# Nanobody substitutions against a Mytilus HEPN domain-containing protein

The target is a DZIP3-like HEPN domain-containing protein from the mussel Mytilus, and the sequence used may be just one domain of it.

Target sequence: MATQDNLRCARCYMAIADVFSRIMQDLISMHGKTPHEVYELVMNDPTFFKPLNRTELNMVNALRKGTFENLDLSIIYKIFKHFKAVKFVPKPTNGWGKYPSENETNIGDDVERMRIARNRFCHKTRAITDEGEFDDFFTDFTNMCVRLDKQLNKNPIYGHQQAMETLKTTPLSTDQAERYLEARQKVEDLQGRSSNGDVRSG

Starting binder, a 118-residue nanobody: QVQLQESGGGLVQAGGSLRLSCAGSGRTFSTYRLAWFRQAPGKEREFVSSINSDGSTTVYRDSVKGRFTIARDNAANAVYLQMNSLKPEDTAVYYCAARKVPFDWAYWGQGTQVTVSS

Co-folded model of the target and the binder:
Amino acid sequence: MATQDNLRCARCYMAIADVFSRIMQDLISMHGKTPHEVYELVMNDPTFFKPLNRTELNMVNALRKGTFENLDLSIIYKIFKHFKAVKFVPKPTNGWGKYPSENETNIGDDVERMRIARNRFCHKTRAITDEGEFDDFFTDFTNMCVRLDKQLNKNPIYGHQQAMETLKTTPLSTDQAERYLEARQKVEDLQGRSSNGDVRSG
Amino acid sequence: QVQLQESGGGLVQAGGSLRLSCAGSGRTFSTYRLAWFRQAPGKEREFVSSINSDGSTTVYRDSVKGRFTIARDNAANAVYLQMNSLKPEDTAVYYCAARKVPFDWAYWGQGTQVTVSS
Repeated sequence: MATQDNLRCARCYMAIADVFSRIMQDLISMHGKTPHEVYELVMNDPTFFKPLNRTELNMVNALRKGTFENLDLSIIYKIFKHFKAVKFVPKPTNGWGKYPSENETNIGDDVERMRIARNRFCHKTRAITDEGEFDDFFTDFTNMCVRLDKQLNKNPIYGHQQAMETLKTTPLSTDQAERYLEARQKVEDLQGRSSNGDVRSG
Repeated sequence: QVQLQESGGGLVQAGGSLRLSCAGSGRTFSTYRLAWFRQAPGKEREFVSSINSDGSTTVYRDSVKGRFTIARDNAANAVYLQMNSLKPEDTAVYYCAARKVPFDWAYWGQGTQVTVSS
């Protein structure tokens, strides 16, 4: 049976895997390029698509279905960083790949927050999260979602702030928690095999 | 590039109060999120409280809410923990820490002992 520390860890990963990915999907959609136009952008640039692994290529190929829903945080981040001239979102205050300071809160800074949090969380050696660190994480990222929901013109009932608040407290079964912790471990194993310190700067 | 030094620990009777201070160094101290952690003998270190860079957002573990208050003074490069209504279970070494990235507390002080006698 999962401990409370394990359940908190699973909830943080659910936020990263599910809520952050949906935010990134909304951000790329807000720019106005269709999924098909993004597919063509990516597949016409060999310096971008040739380094992609099979999973990433499958996500890019799924753009031909006319939706961004199959893209995860990592691949959308790579698109934003690589195709700077498109300006999918405002550039992070310190540039792509750099840590934002807490007072640096433009959309690009928040994209970097999500990337950095995912990378650090997936590098944790233990699948546990202390009560206070859990509250610290959800406070930070719920506040981020308030900012991003305003930029995305989200209805508060269907916005990312509400998704974070619901995720923090909704009953979580042991089976659900184990699924997410197993998914987190798979991401950790892939990052360890890459040996470059993150999901390929992604 | 941030150095942290705690002070203000000591022995106090249950129900008493104590104020911890953490002196920071470095020009970027005011840009970090700061936290207090504690570690009792034989237990894992645990989060107590945090405060964001401008002091507008604070977080507390449930067992200290209403009793402990975190505050920071960026002009003085300092963070404080006011501890009221102390209980024997608050006995621990208290550490100050700084981060920018969640779950990555990069800088730590040496700790200050708090002992609450019954």

The site on the target spans two helical stretches, R113 to F121 and E131 to N143, together with the Y99 to N103 loop and loop residues R126 and D130. Numbering is sequential along each chain and follows no antibody scheme.

All structures and binding outcomes here are computed predictions, not assay measurements. Each step changes the baseline, meaning the best design so far, and is compared with it.

## Step 1: R33E

Binder R33, in CDR1, forms salt bridges with target E102, D136 and D140. The binder bearing R33E is predicted to engage the target far less tightly than the baseline does. The model cannot place it reliably, probably because an acid now faces an acidic cluster.

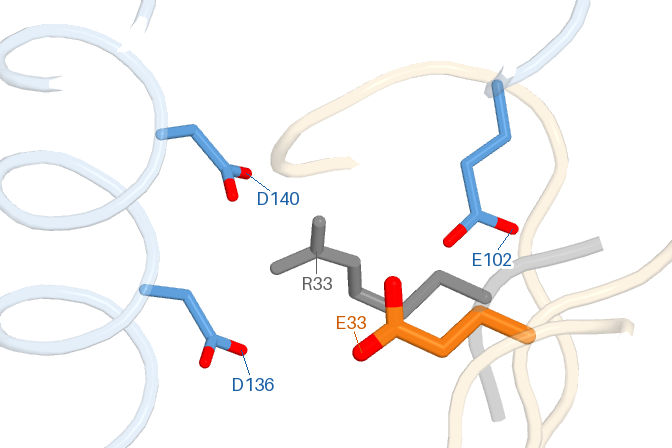
R33E near target E102, D136 and D140, with the old side chain gray, the new one orange and target residues blue. Dashes in these pictures mark polar contacts in a single prediction; the discussion ignores those that don't recur across predictions.

## Step 2: V101P

Binder V101, in CDR3, rests against target Y99, I116 and R120. V101P is flagged as probably much looser than the baseline, and no dependable pose emerges. Proline restricts the backbone, and placing one beside the binder's P102 may distort the loop.

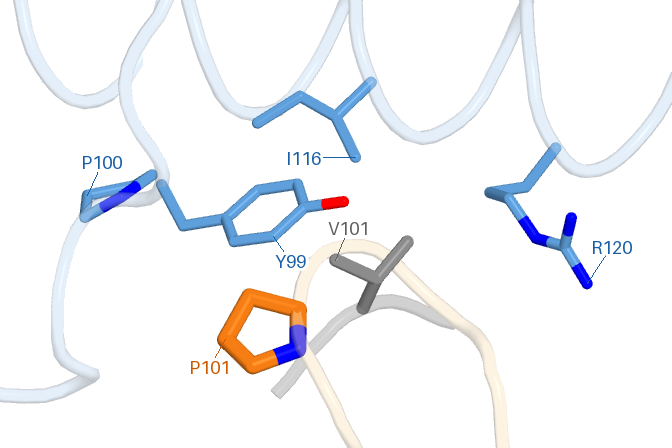
V101P laid onto the earlier design's pose, with target Y99, P100, I116 and R120.

## Step 3: V59P

Binder V59, in CDR2, lies against target D135, D136 and T139. The V59P form is predicted to perform worse than the baseline.

Proline keeps the aspartate contacts, while binder T57 takes over at T139. CDR3 loses contacts with target I116, F141 and E133, suggesting that a backbone disturbance here alters how the whole binder sits.

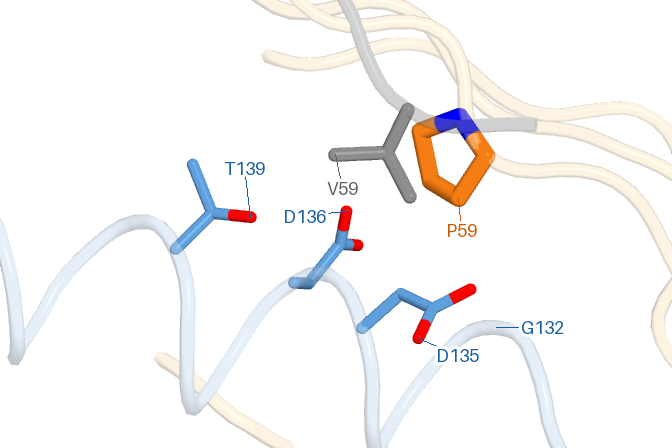
V59P with target G132, D135, D136 and T139.

## Step 4: V59D

V59D puts an acid in place of the same valine, beside target D135, D136 and T139. In this model, it leaves the binder much worse at binding.

D59 hydrogen-bonds to target T139, but the pose shifts. Despite new contacts elsewhere, binder R33 and S50 lose target D136, and binder E44 loses its salt bridge with R126. Repulsion from the neighbouring aspartates is the likely cause.

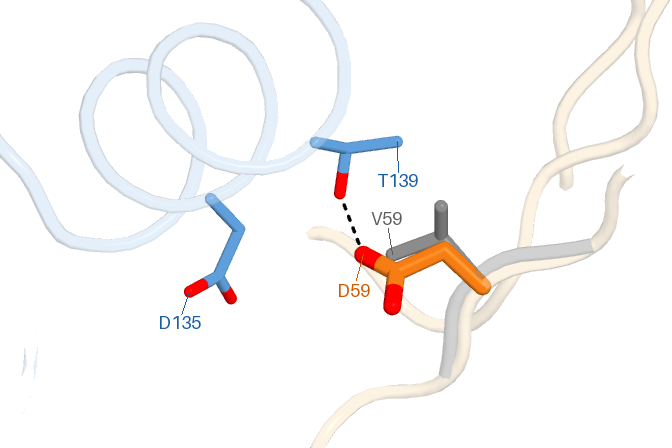
V59D with target D135 and T139, the old binder laid onto the new pose.

## Step 5: R33T/S53H/P102R/D104L

Binder R33 bridges to target E102, D136 and D140, and S53 hydrogen-bonds to E102. In CDR3, P102 touches target F141 and D104 pairs with R120. Set against the baseline, the R33T/S53H/P102R/D104L variant has far inferior predicted binding.

Its placement is uncertain. Removing the charged partners of both the acidic cluster and R120 is a plausible cause, but the four effects cannot be separated.

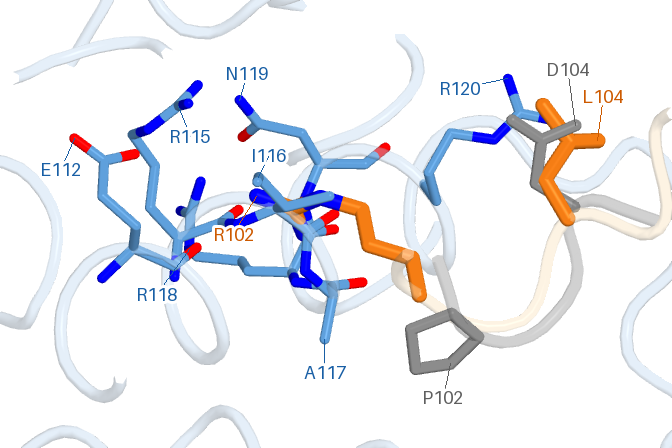
P102R and D104L laid onto the earlier design's pose, with target E112 and R115 through R120.

## Step 6: R33D

R33D replaces the arginine that pairs with target E102, D136 and D140 with a short acid. The predicted interaction suffers greatly, and again no reliable pose is found. Aspartate fails as glutamate does, which points to charge more than length.

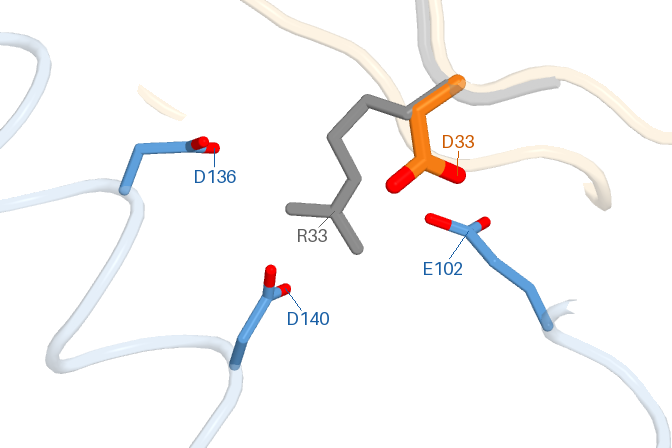
R33D laid onto the earlier design's pose, with target E102, D136 and D140.

## Step 7: A106E

Binder A106, in CDR3, has no persistent contact with the target. The binder bearing A106E is predicted to engage more tightly than the baseline does, and becomes the new baseline.

E106 makes no persistent contact either, though binder F103 now touches target E133. The contacts do not explain the gain.

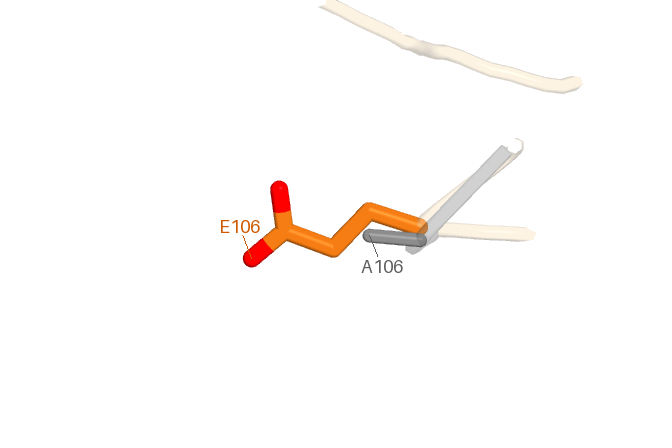
A106E, with no target residue close enough to be drawn.

## Step 8: T31G

Binder T31, in CDR1, also lacks a lasting target contact. T31G comes out as probably indistinguishable from the baseline in binding, so threonine stays.

G31 makes a backbone-to-backbone hydrogen bond with target E102. Other contacts form with target S101, E102 and D140, while binder V101 leaves Y99. These gains may be offset by that loss or by glycine's flexibility.

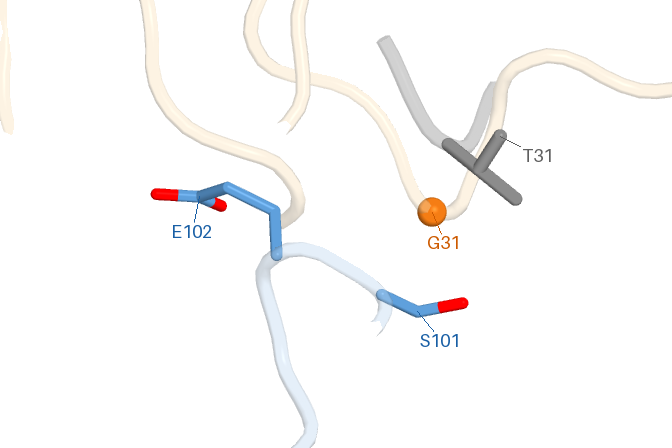
T31G with target S101 and E102.

## Step 9: S53E

Binder S53, in CDR2, touches and hydrogen-bonds to target E102. The S53E form is predicted to perform better than the baseline and is carried forward.

E53 lies along target S101 and E102, retains a backbone hydrogen bond and adds a bond to the E102 backbone. Binder N52 now bonds to E102 too, while F103 leaves target T129 and E133. The closer fit to the loop apparently outweighs bringing like charges together.

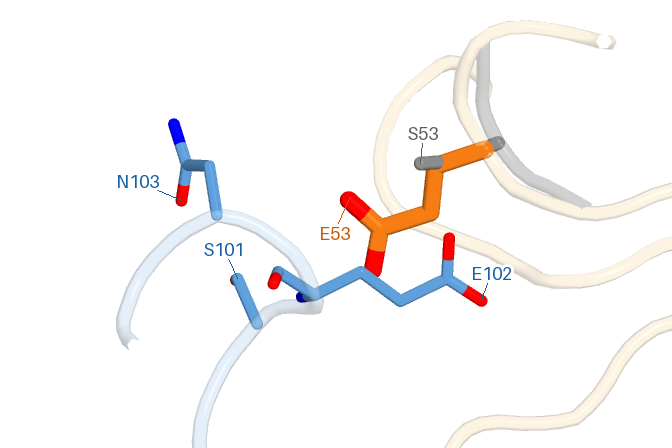
S53E with target S101, E102 and N103.

## Step 10: E53Q

E53Q swaps the glutamate lying along target S101 and E102 for its neutral amide. In this model, the binder becomes worse at binding.

Q53 still touches E102 and bonds to it through its own backbone, but the S101 contact, the bond to the target's backbone and binder N52's contacts with E102 disappear. That network seems to be worth more than relief from repulsion.

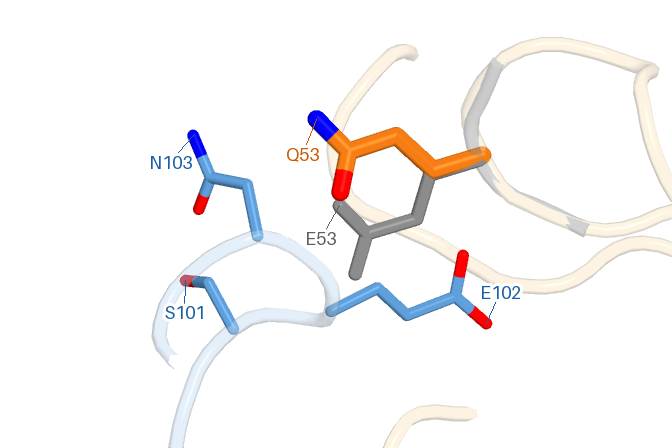
E53Q with target S101, E102 and N103.

## Step 11: R33K/E53F/F103I/W105Y

Binder R33 pairs with the acidic cluster, and E53 lies along target S101 and E102. F103 sits against target F121, K124 and F137, while W105 only grazes E133 and D136. The R33K/E53F/F103I/W105Y variant shows superior predicted binding and becomes the baseline.

K33 keeps the salt bridges to target D136 and D140, and meets E102 through packing and a backbone hydrogen bond. F53 covers target E102 and N103, I103 fits against A117, R120 and F137, and Y105 hydrogen-bonds to D136.

Binder T31 gains contacts with target E102 and N103, and P102 gains R113, while N52 loses its hold on E102 and V101 leaves R120. Retained charge with better packing may explain the result, but no single substitution can take the credit.

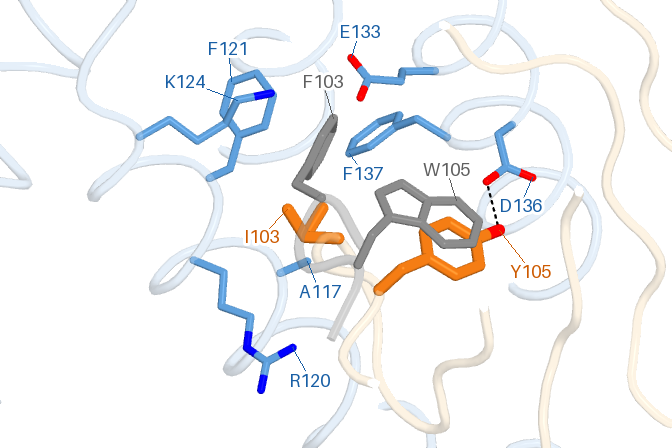
F103I and W105Y with target A117, R120, F121, K124, E133, D136 and F137.

## Step 12: Y32N/F53A/R99F/K100I

Binder Y32 brushes target E102, F53 covers E102 and N103, R99 forms salt bridges with D136 and D140, and K100 touches S101. With Y32N/F53A/R99F/K100I, the predicted interaction suffers heavily.

N32 remains peripheral, A53 keeps E102 but not N103, and I100 touches target Y99. F99 hardly reaches D136, and binder P102 leaves target R113 and I116. The lost R99 salt bridges are a likely contributor, though their effect is not isolated.

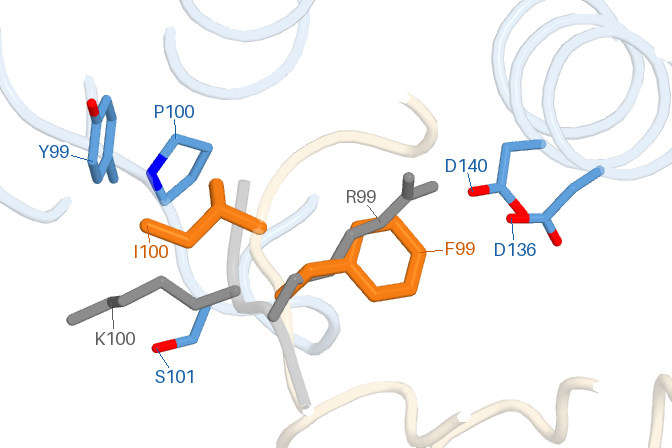
K100I and R99F with target Y99, P100, S101, D136 and D140.

## Step 13: T31S/K33R/N52R/F53G

Binder T31 and F53 both contact target E102 and N103, N52 grazes E102, and K33 touches E102 and pairs with D136 and D140. The binder bearing T31S/K33R/N52R/F53G is predicted to engage far less tightly than the baseline does.

R33 bridges to E102, D136 and D140, R52 to D140, and binder D104 to target R120. However, S31 and G53 have almost no hold on the target loop. Extra salt bridges apparently cannot replace that fit, and the arginines may also crowd each other.

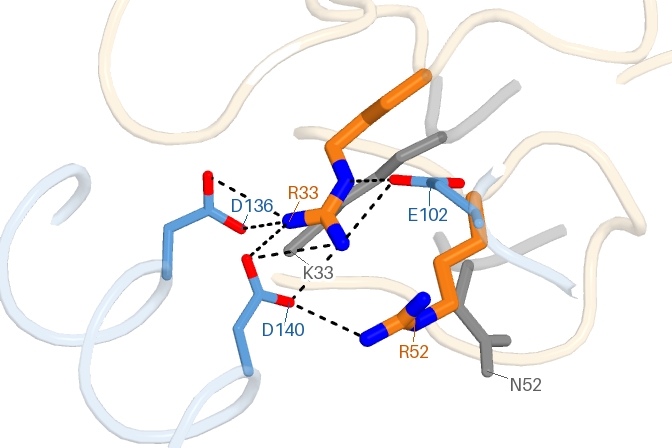
K33R and N52R with target E102, D136 and D140.

## Step 14: K33E/F53L/P102Y/Y105L

Binder K33 pairs with target D136 and D140, F53 covers E102 and N103, P102 nestles among R113, I116, A117 and F141, and Y105 bonds to D136. K33E/F53L/P102Y/Y105L is flagged as probably much looser than the baseline.

The model finds no convincing pose. Given step 1, glutamate at position 33 could be enough to cause this, so little can be inferred about the other substitutions.

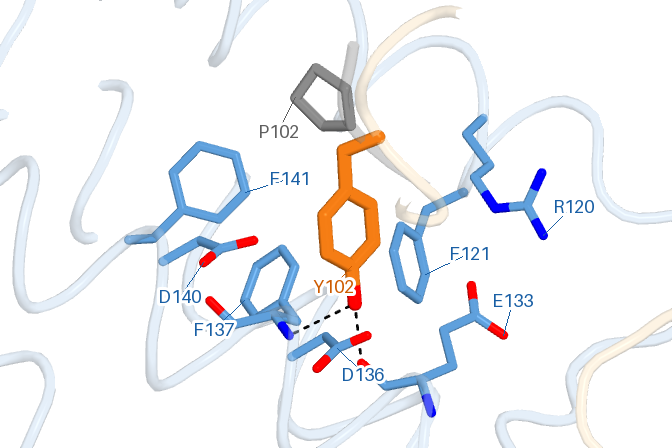
P102Y with target R120, F121, E133, D136, F137, D140 and F141.

## Step 15: R99F/V101L/D104Q/Y105N

Binder R99 bridges to target D136 and D140, V101 touches Y99 and I116, D104 touches R120, and Y105 bonds to D136. The R99F/V101L/D104Q/Y105N form is predicted to perform far worse than the baseline.

F99 only skims D136, L101 moves to target E102 and D140, and Q104 and N105 both meet target Y99. Binder I103 loses A117 and F137, and R61 loses its salt bridge with E131. CDR3 appears to be displaced, possibly in part because R99 no longer anchors it.

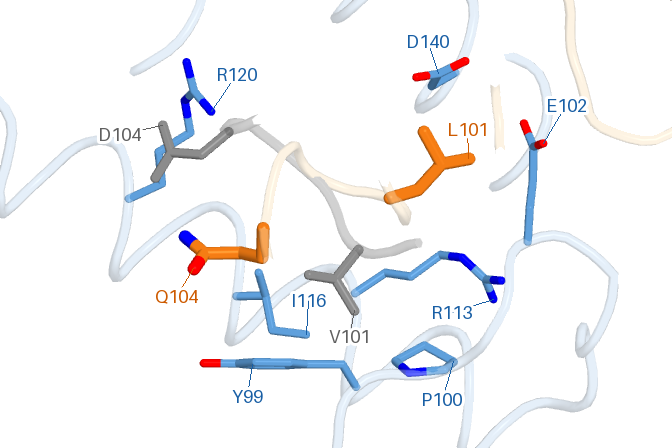
V101L and D104Q with target Y99, P100, E102, R113, I116, R120 and D140.

## Step 16: S50R

Binder S50, in CDR2, hydrogen-bonds to target D136. In this model, S50R leaves the binder far worse at binding, with no trustworthy pose. Arginine complements the aspartate's charge but is probably too large for a spot so close to the target.

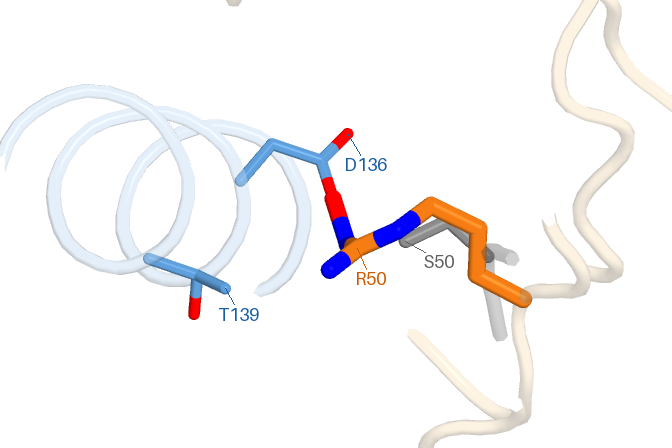
S50R with target D136 and T139.

## Step 17: K33S

Binder K33 contacts target E102 and forms salt bridges with D136 and D140. Set against the baseline, the K33S variant has far inferior predicted binding.

S33 hydrogen-bonds to E102, but the salt bridges are gone. Binder F37 and F47 pick up target E133, while V101 leaves Y99 and P102 leaves R113 and I116. A small neutral residue avoids repulsion yet still fails, suggesting that this position needs a positive charge with reach.

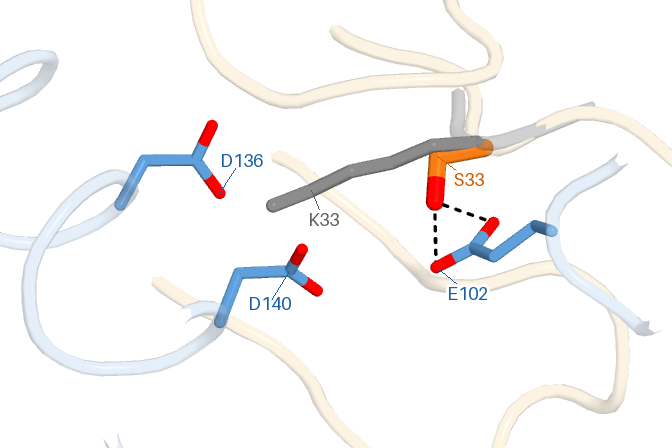
K33S with target E102, D136 and D140.

## The best design

The best design comes from step 11. It carries R33K/S53F/F103I/W105Y/A106E relative to the start and is predicted to bind far better, with a confidently modelled interface. In the final model, binder E106 forms a salt bridge with target R120, a contact not seen when it was introduced.

Final sequence: QVQLQESGGGLVQAGGSLRLSCAGSGRTFSTYKLAWFRQAPGKEREFVSSINFDGSTTVYRDSVKGRFTIARDNAANAVYLQMNSLKPEDTAVYYCAARKVPIDYEYWGQGTQVTVSS

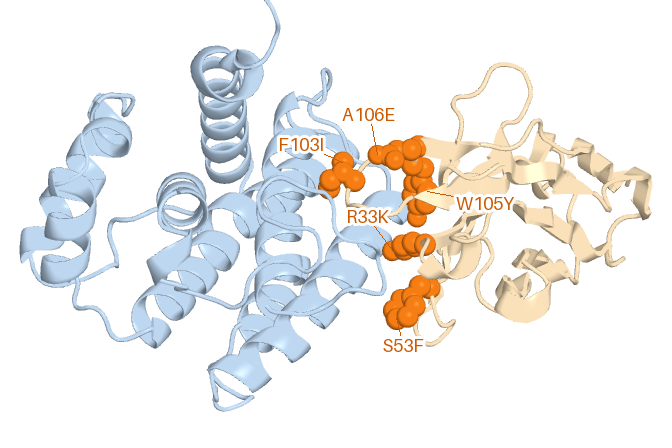
The final complex, with the target pale blue, the binder pale orange and side chains that differ from the start as orange spheres.

## What this target wants from a binder

Above all, the predictions favor long, positive side chains facing target D136 and D140. Binder position 33 works with lysine or arginine. R99 serves the same aspartates and looks worth keeping, though it is only replaced alongside other changes. Small, polar S50 and the hydroxyl of Y105 add hydrogen bonds to D136.

At the target's S101 to N103 loop, close fit seems to count for more than charge. Glutamate at binder position 53 is favored over serine and glutamine, and the best design uses phenylalanine there, supported by T31.

The best model sets compact nonpolar residues, binder V101, P102 and I103, against the surface around target Y99, I116, A117, F137 and F141. It keeps V59 over D135, D136 and T139. At the edges, binder E44, R61 and E106 pair with target R126, E131 and R120, respectively.

The predictions disfavor acidic or small neutral residues at binder position 33, arginine at 50, aspartate or proline at 59, and proline at 101. They also suggest avoiding changes that add salt bridges at the expense of fit to the target loop.